# Sequence changes in a nanobody designed against the protease Prp

The target was the ribosomal processing cysteine protease Prp from Mesoaciditogaceae, possibly a single domain of it: MTRCDFFLESGEYIGFKISGHVGLGVKGKDLVCASVSALSQSTLIGLNEVLKMDIDYKIEDGMIECHLKESNECAQKIVSTLHRTLDQLSKQYPKNVSVFGTEVKR

The starting binder was a 123-residue nanobody (VHH): QVQLQESGGGLVQAGSSLRLACAATGSIRSFRSLGWYRQAPGKQRGMVAIINNNDITIYADSVKGRFTISRDNAKNTVYLQMNSLKPEDTATYYCHALRHRLPPRPGAFDVYWGQGTQVTVSS

The two are predicted to dock like this:
């Protein structure tokens, strides 16, 4: 099960965490996990390399986590694209992907 | 204009149960996410339970197995069943909802909060 958490402050994205998807082994039922990993890494590239934003991120076994230090419209659109794409994936593979938005303070 | 109103809070003894309700003006089917948050004095407001638009639920570790979130779309109401209450559960409980922000407003979501309902659990 891949769990996707999007963290919000007053309706704006401030980070995300994706866990349970970083198995690098390929098996016939890991295509969903590989898709989530590729989408997550593409998002990090968009934020860090394309937008040149200073972000805090971690890539560990079974987890990708990102925290935005600043907000701008382009970053919001990139993270929203990830969120909405993972939502669509979770509808197709509800036993494999779950997506949540959580309001946080600070 | 969406409004959320909590009810069902009160003062109870440890080990008791309470059921909180959050009534919304308008259809709760339009919300992407519905949930309950709580804030004890001197603490930050924290997530208790969330139900997403696919009816998948998550819980804070401290309440897992004791609390259950549910919704009734016909009544436009979200519930939090709280069993085996502990003094540590004492807090103001807030209903929370997210809806996709409509154009032309920037940002990801319109955020809605209730006014809060007090739950006090005595030992």
């Amino acid at each position: 099960m891949t769990r996707c958490d999007f963290f919000l402050e007053s309706g704006e994205y401030i980070g995300f965490k994706i866990s349970g998807h970083v198995g690098l082994g390929v098996k016939g039922k890991d295509l969903v996990c590989a898709s989530v990993s590729a989408l997550s890494q593409s998002t990090l590239i968009g934020l860090n390399e394309v937008l040149k934003m200073d972000i805090d991120y971690k890539i560990e076994d079974g987890m990708i986590e990102c925290h935005l230090k600043e907000s701008n419209e382009c970053a919001q659109k990139i993270v929203s694209t990830l969120h909405r794409t993972l939502d669509q994936l979770s509808k197709q593979y509800p036993k494999n992907v779950s997506v949540f938005g959580t309001e946080v303070k600070r | 204009q969406v409004q959320l109103q909590e009810s069902g809070g009160g003062l109870v003894q440890a080990g008791s149960s309470l059921r909180l309700a959050c009534a919304a003006t308008g259809s709760i089917r339009s919300f992407r996410s519905l949930g309950w948050y709580r804030q004890a004095p001197g603490k930050q407001r924290g997530m208790v339970a969330i139900i997403n638009n696919n009816d998948i639920t998550i819980y804070a570790d401290s309440v897992k197995g004791r609390f259950t979130i549910s919704r009734d779309n016909a009544k436009n109401t979200v519930y939090l069943q709280m069993n085996s209450l502990k003094p540590e559960d004492t807090a103001t409980y807030y209903c929370h909802a997210l809806r996709h922000r409509l154009p032309p407003r920037p940002g990801a979501f319109d955020v809605y909060w209730g006014q809060g309902t007090q739950v006090t659990v005595s030992s």

The site comprised a helical surface of the target (Q76 to K91), strand residues (R3, D5, L8, Y13 and S98 to E103) and nearby loops. Residues are numbered sequentially along each chain, not by an antibody scheme. All structures and binding outcomes were computed, and none was measured. Each candidate was compared with the parent sequence, the best design up to that point. The starting binder could not be placed reliably on the target, so its residues had no assignable contacts.

Candidate 1. The binder received S33P in CDR1, I56T in CDR2, and R101L and V111D in CDR3. Predicted binding was reduced. The binder still lacked a reliable placement, so contacts offered no explanation.

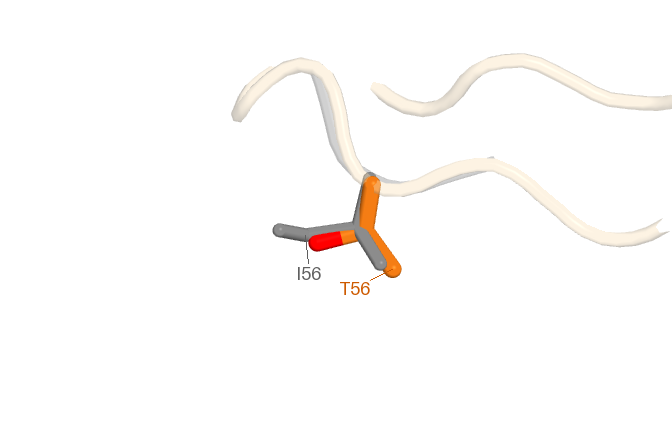
I56T, with no target residue near enough to draw; close-ups show old side chains in gray, new ones in orange and target residues in blue. Only one of the repeated predictions is pictured each time, with dashes for its possible hydrogen bonds; the text goes by what most predictions agree on, which may be fewer bonds.

Candidate 2. N52E and I58V in CDR2 were combined with A108S and V111T in CDR3. The modelled interface deteriorated. Its geometry remained uncertain, and no single change could be blamed.

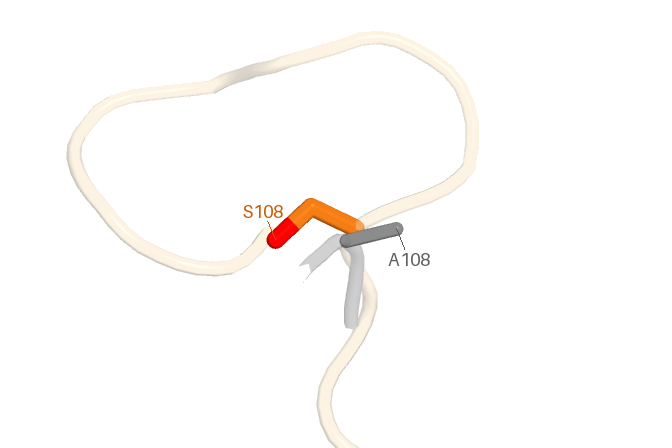
A108S, with no target residue within drawing range.

Candidate 3. This candidate carried I50H, N52L and I58F in CDR2, plus H96Y in CDR3. Predicted binding was weaker, again without a dependable structure to interpret.

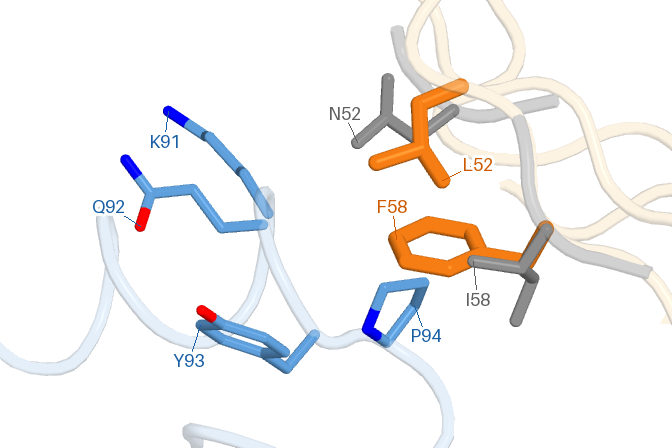
I58F and N52L, with target K91, Q92, Y93 and P94.

Candidate 4. The changes were R32H in CDR1, I50T in CDR2, and H100E and A108V in CDR3. Predicted binding declined and the placement stayed unresolved, leaving the starting sequence as the parent.

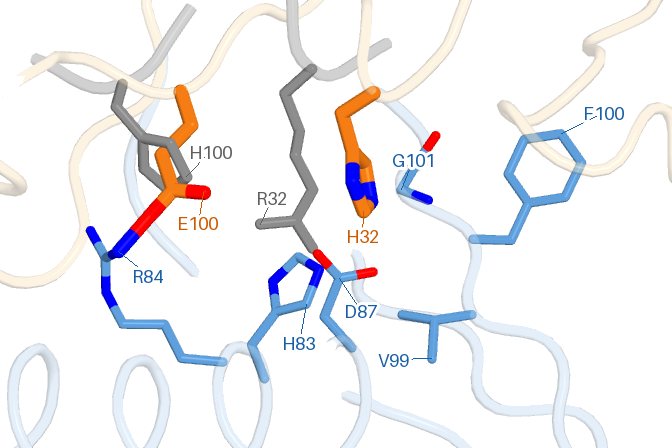
R32H and H100E, with target H83, R84, D87 and V99 to G101.

Candidate 5. R32Q alone replaced a long, positively charged CDR1 side chain with a shorter, neutral amide. The modelled interface improved, and the change was carried forward. The binder now had a defined position, with Q32 lightly touching target D87. So slight a contact hardly explained the gain; glutamine may simply have fitted between the target's helix and strand where arginine could not.

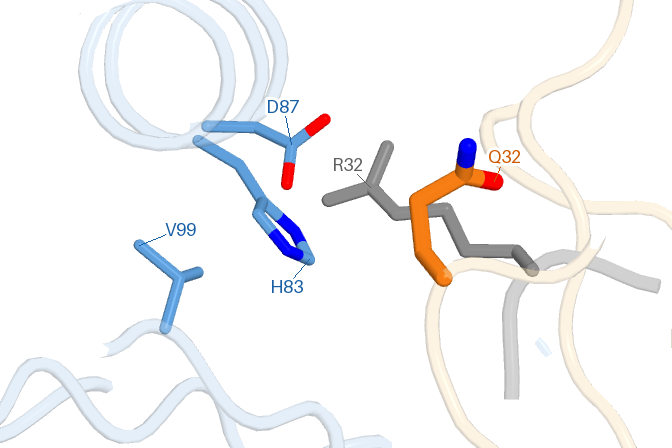
R32Q, with target H83, D87 and V99.

Candidate 6. N52W changed a CDR2 asparagine that hydrogen-bonded to the backbone of target V99 and lay against target F100. Predicted binding was much weaker, and the binder lost its defined position. The large indole probably could not reproduce the amide's fit along the strand.

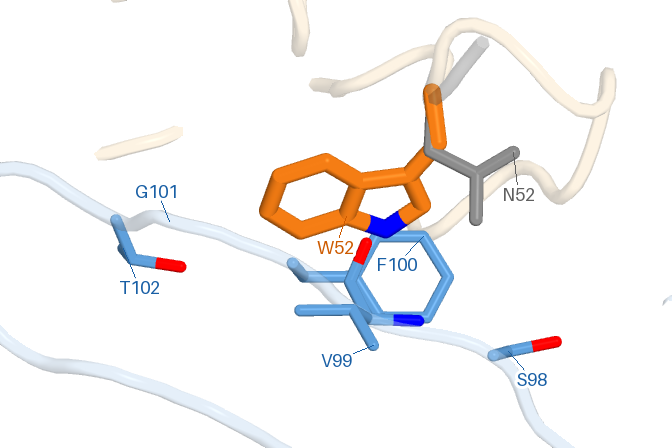
N52W, with target S98 to T102.

Candidate 7. N52L gave the same position, beside target V99 and F100, a nonpolar side chain of about the original size. The modelled interface deteriorated sharply, with no reliable placement. Leucine's side chain cannot hydrogen-bond, which suggested that polarity mattered here and bulk alone did not explain the tryptophan result.

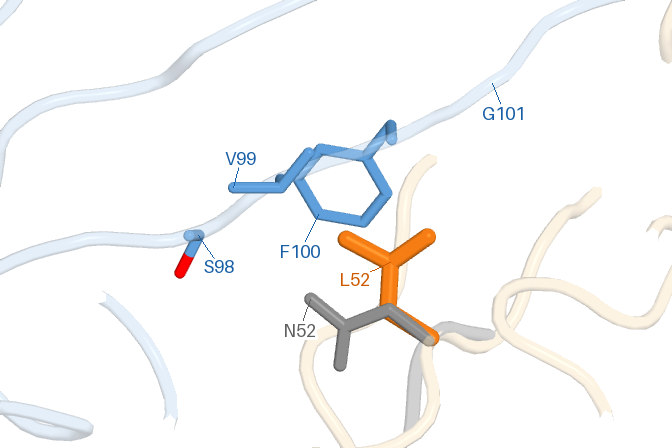
N52L, with target S98 to G101.

Candidate 8. Q32R in CDR1 accompanied N52T, N54E and I56N in CDR2. In the parent sequence, Q32 grazed target D87, N52 and N54 hydrogen-bonded to the backbones of target V99 and S90, respectively, and I56 rested on target F100. Predicted binding fell steeply, and the placement became uncertain. Several contacts were disturbed together, so their contributions could not be separated.

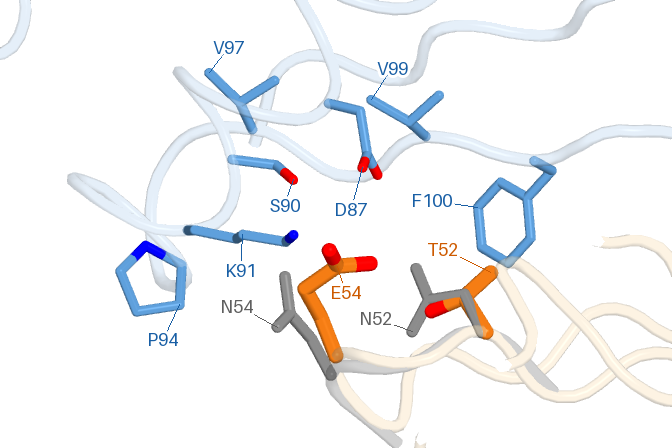
N54E and N52T, with target residues including S90, V99 and F100.

Candidate 9. I58F enlarged a CDR2 residue that sat against target R3 and F100. Predicted binding was greatly reduced, and no trustworthy arrangement remained. Although both side chains are hydrophobic, the rigid ring may have been a poor fit for the space isoleucine filled.

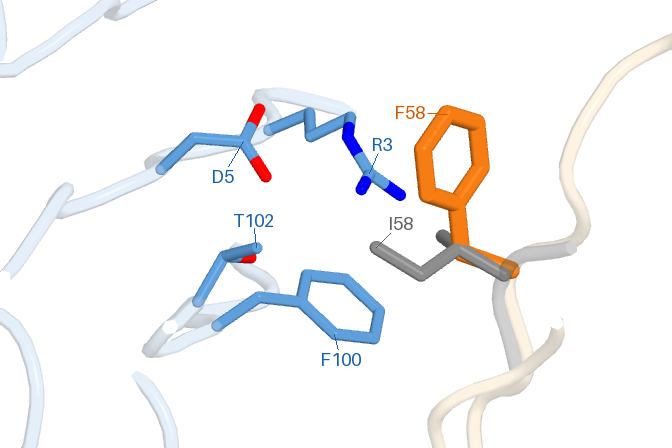
I58F, with target R3, D5, F100 and T102.

Candidate 10. T57L altered a CDR2 residue in only marginal contact with target F100. The modelled interface deteriorated severely, and the binder's position was no longer clear. The lost contact seemed too minor to account for this; threonine, which favors extended backbones, may have supported the neighboring I56 and I58.

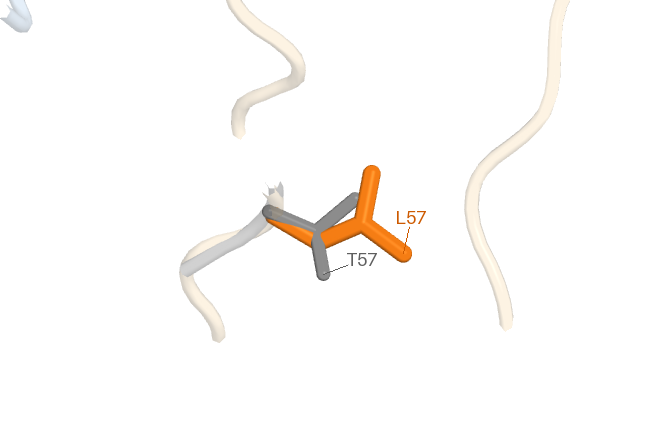
T57L, with no target residue close enough to show.

Candidate 11. F109I replaced a CDR3 aromatic residue that contacted target L8, Y13 and H83. Predicted binding was much stronger, and this candidate became the parent sequence. I109 kept the contacts with L8 and Y13 but no longer reached H83. The smaller, branched side chain plausibly suited this hydrophobic patch while easing crowding at the helix.

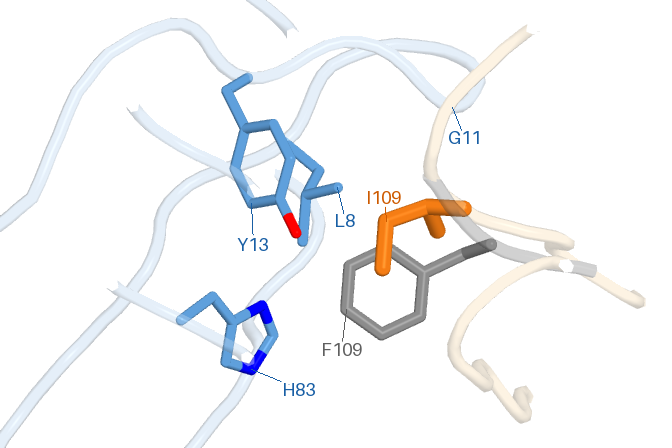
F109I, with target L8, G11, Y13 and H83.

Candidate 12. R101V changed a CDR3 residue whose backbone hydrogen-bonded to target R84. Predicted binding was essentially unchanged, and the parent sequence was retained. V101 preserved the bond, while binder Q44 and L98 gained contacts with target K105 and L8, respectively. A main-chain interaction probably left room for side-chain variation.

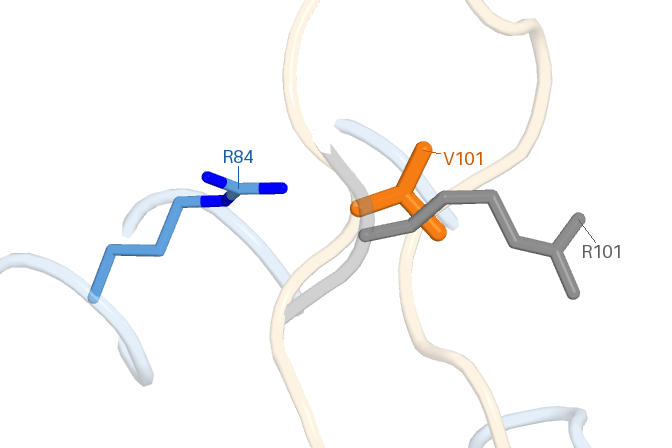
R101V, with target R84.

Candidate 13. I50V shortened a CDR2 side chain that lay against target T102. The modelled interface was about as good as before, and the change was not adopted. V50 only brushed target F100, G101 and T102, while binder Q32 gained a hydrogen bond to the backbone of target V99. Close packing at position 50 appeared dispensable.

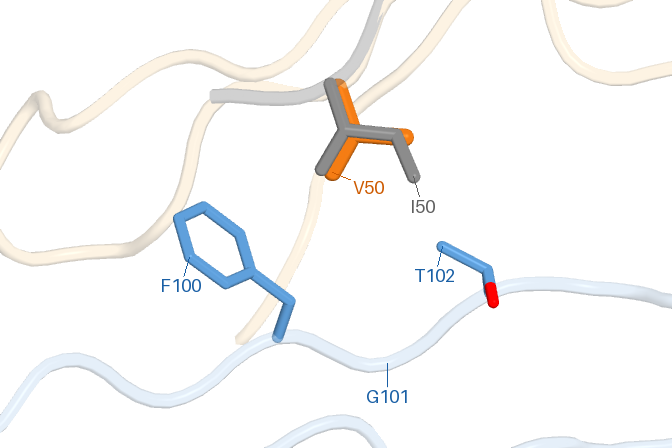
I50V, with target F100, G101 and T102.

Candidate 14. Q32R alone restored arginine where glutamine lightly touched target D87. Predicted binding was far weaker, and the defined placement disappeared. This agreed with candidate 5: a nearby aspartate was evidently not enough to make arginine favorable, perhaps because the longer side chain lacked room.

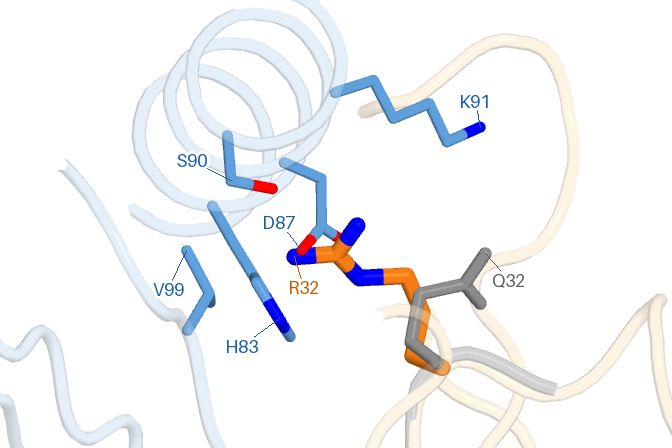
Q32R, with target H83, D87, S90, K91 and V99.

Candidate 15. The changes were S33A (CDR1), N54S and I56T (CDR2), and V111K (CDR3). S33 and N54 had hydrogen-bonded to the backbones of target G101 and S90, respectively; I56 had contacted target F100, and V111 had skimmed target G11 and E103. The modelled interface deteriorated greatly, leaving the binder's position uncertain. Loss of the serine hydroxyl, the amide or hydrophobic surface could each have contributed, as could the added charge.

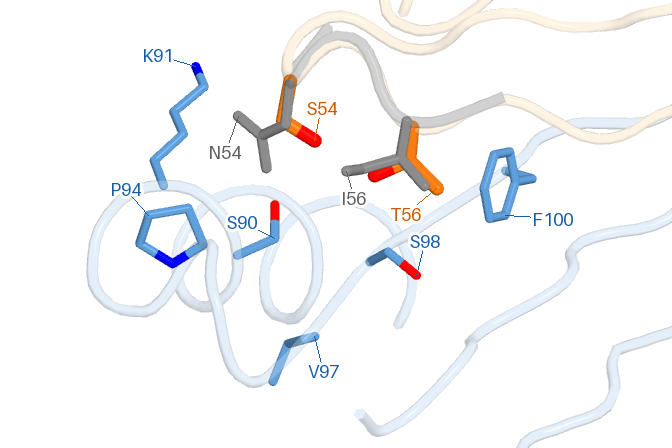
N54S and I56T, with target residues including S90, P94 and F100.

Candidate 16. V111A trimmed the CDR3 residue that loosely touched target G11 and E103. Predicted binding stayed about level, so the parent sequence stood. A111 retained only a faint contact with G11, and binder N54 gained a hydrogen bond to target S90. The valine at the edge of the interface had apparently contributed little.

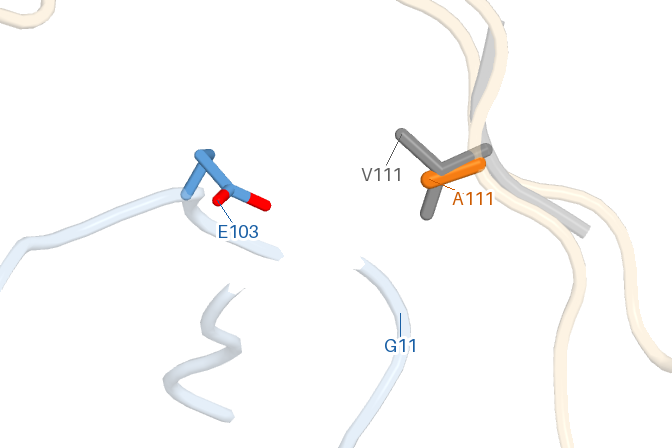
V111A, with target G11 and E103.

Candidate 17. I50V in CDR2 was combined with H100F, L102Q and V111A in CDR3. Binder H100 had lain against target H83 and R84 and hydrogen-bonded to D87; I50 had contacted target T102, V111 had grazed target G11 and E103, and L102 had no persistent partner. Predicted binding improved, and all four changes were kept. Binder F100 rested against H83, R84 and D87 without the hydrogen bond, while Q32 gained hydrogen bonds to H83 and D87. V50 and A111 made only light contacts, and Q102 had no stable ones. The phenyl ring may have covered the helix better while Q32 supplied the polar interactions. However, although I50V and V111A had been neutral individually, neither H100F nor L102Q was tested alone, so the gain could not be assigned.

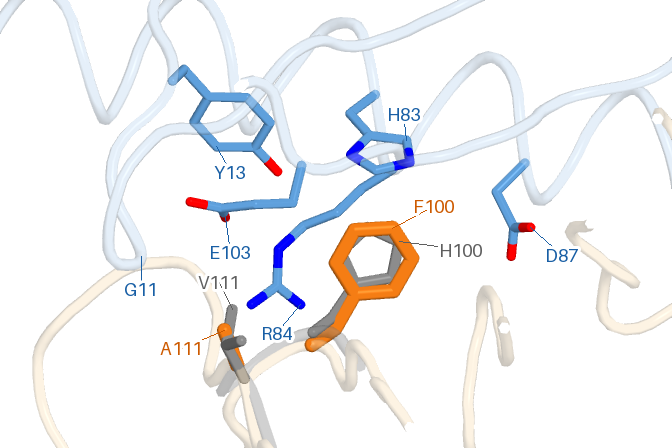
H100F and V111A, with target G11, Y13, H83, R84, D87 and E103.

Candidate 17 was the best design overall, with a confidently modelled interface and much stronger predicted binding than the starting nanobody. It carried R32Q, I50V, H100F, L102Q, F109I and V111A: QVQLQESGGGLVQAGSSLRLACAATGSIRSFQSLGWYRQAPGKQRGMVAVINNNDITIYADSVKGRFTISRDNAKNTVYLQMNSLKPEDTATYYCHALRFRQPPRPGAIDAYWGQGTQVTVSS

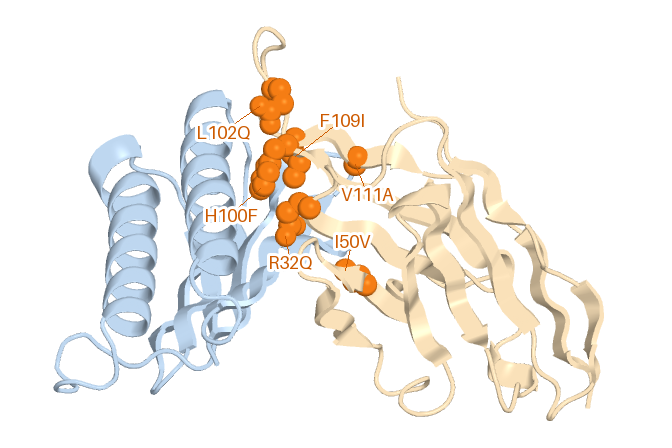
The final complex, with the target in pale blue, the binder in pale orange and side chains differing from the start as orange spheres.

The predictions favored polar side chains able to hydrogen-bond with the target's strand backbone and adjacent helix. Binder Q32 bridged the two, reaching target H83 and D87 and the backbones of V99 and G101. Binder S33, N52 and Y37 bonded to the backbones of target G101, V99 and E103, respectively, while N53 and N54 engaged target D87 and S90. Single changes supported the importance of Q32 and N52; the other roles rested mainly on modelled contacts.

Around these bonds, the predictions favored medium-sized aliphatic residues: binder I56 and I58 on target F100, and I109 on target L8 and Y13. An aromatic ring at binder position 100 was accommodated against the helix, and framework Q44 and W113 contacted target K105 and E103. Binder positions 50, 101 and 111 tolerated the smaller side chains tested singly. The predictions argued against arginine at binder position 32, leucine or tryptophan at 52, leucine at 57, and phenylalanine at 58 or 109.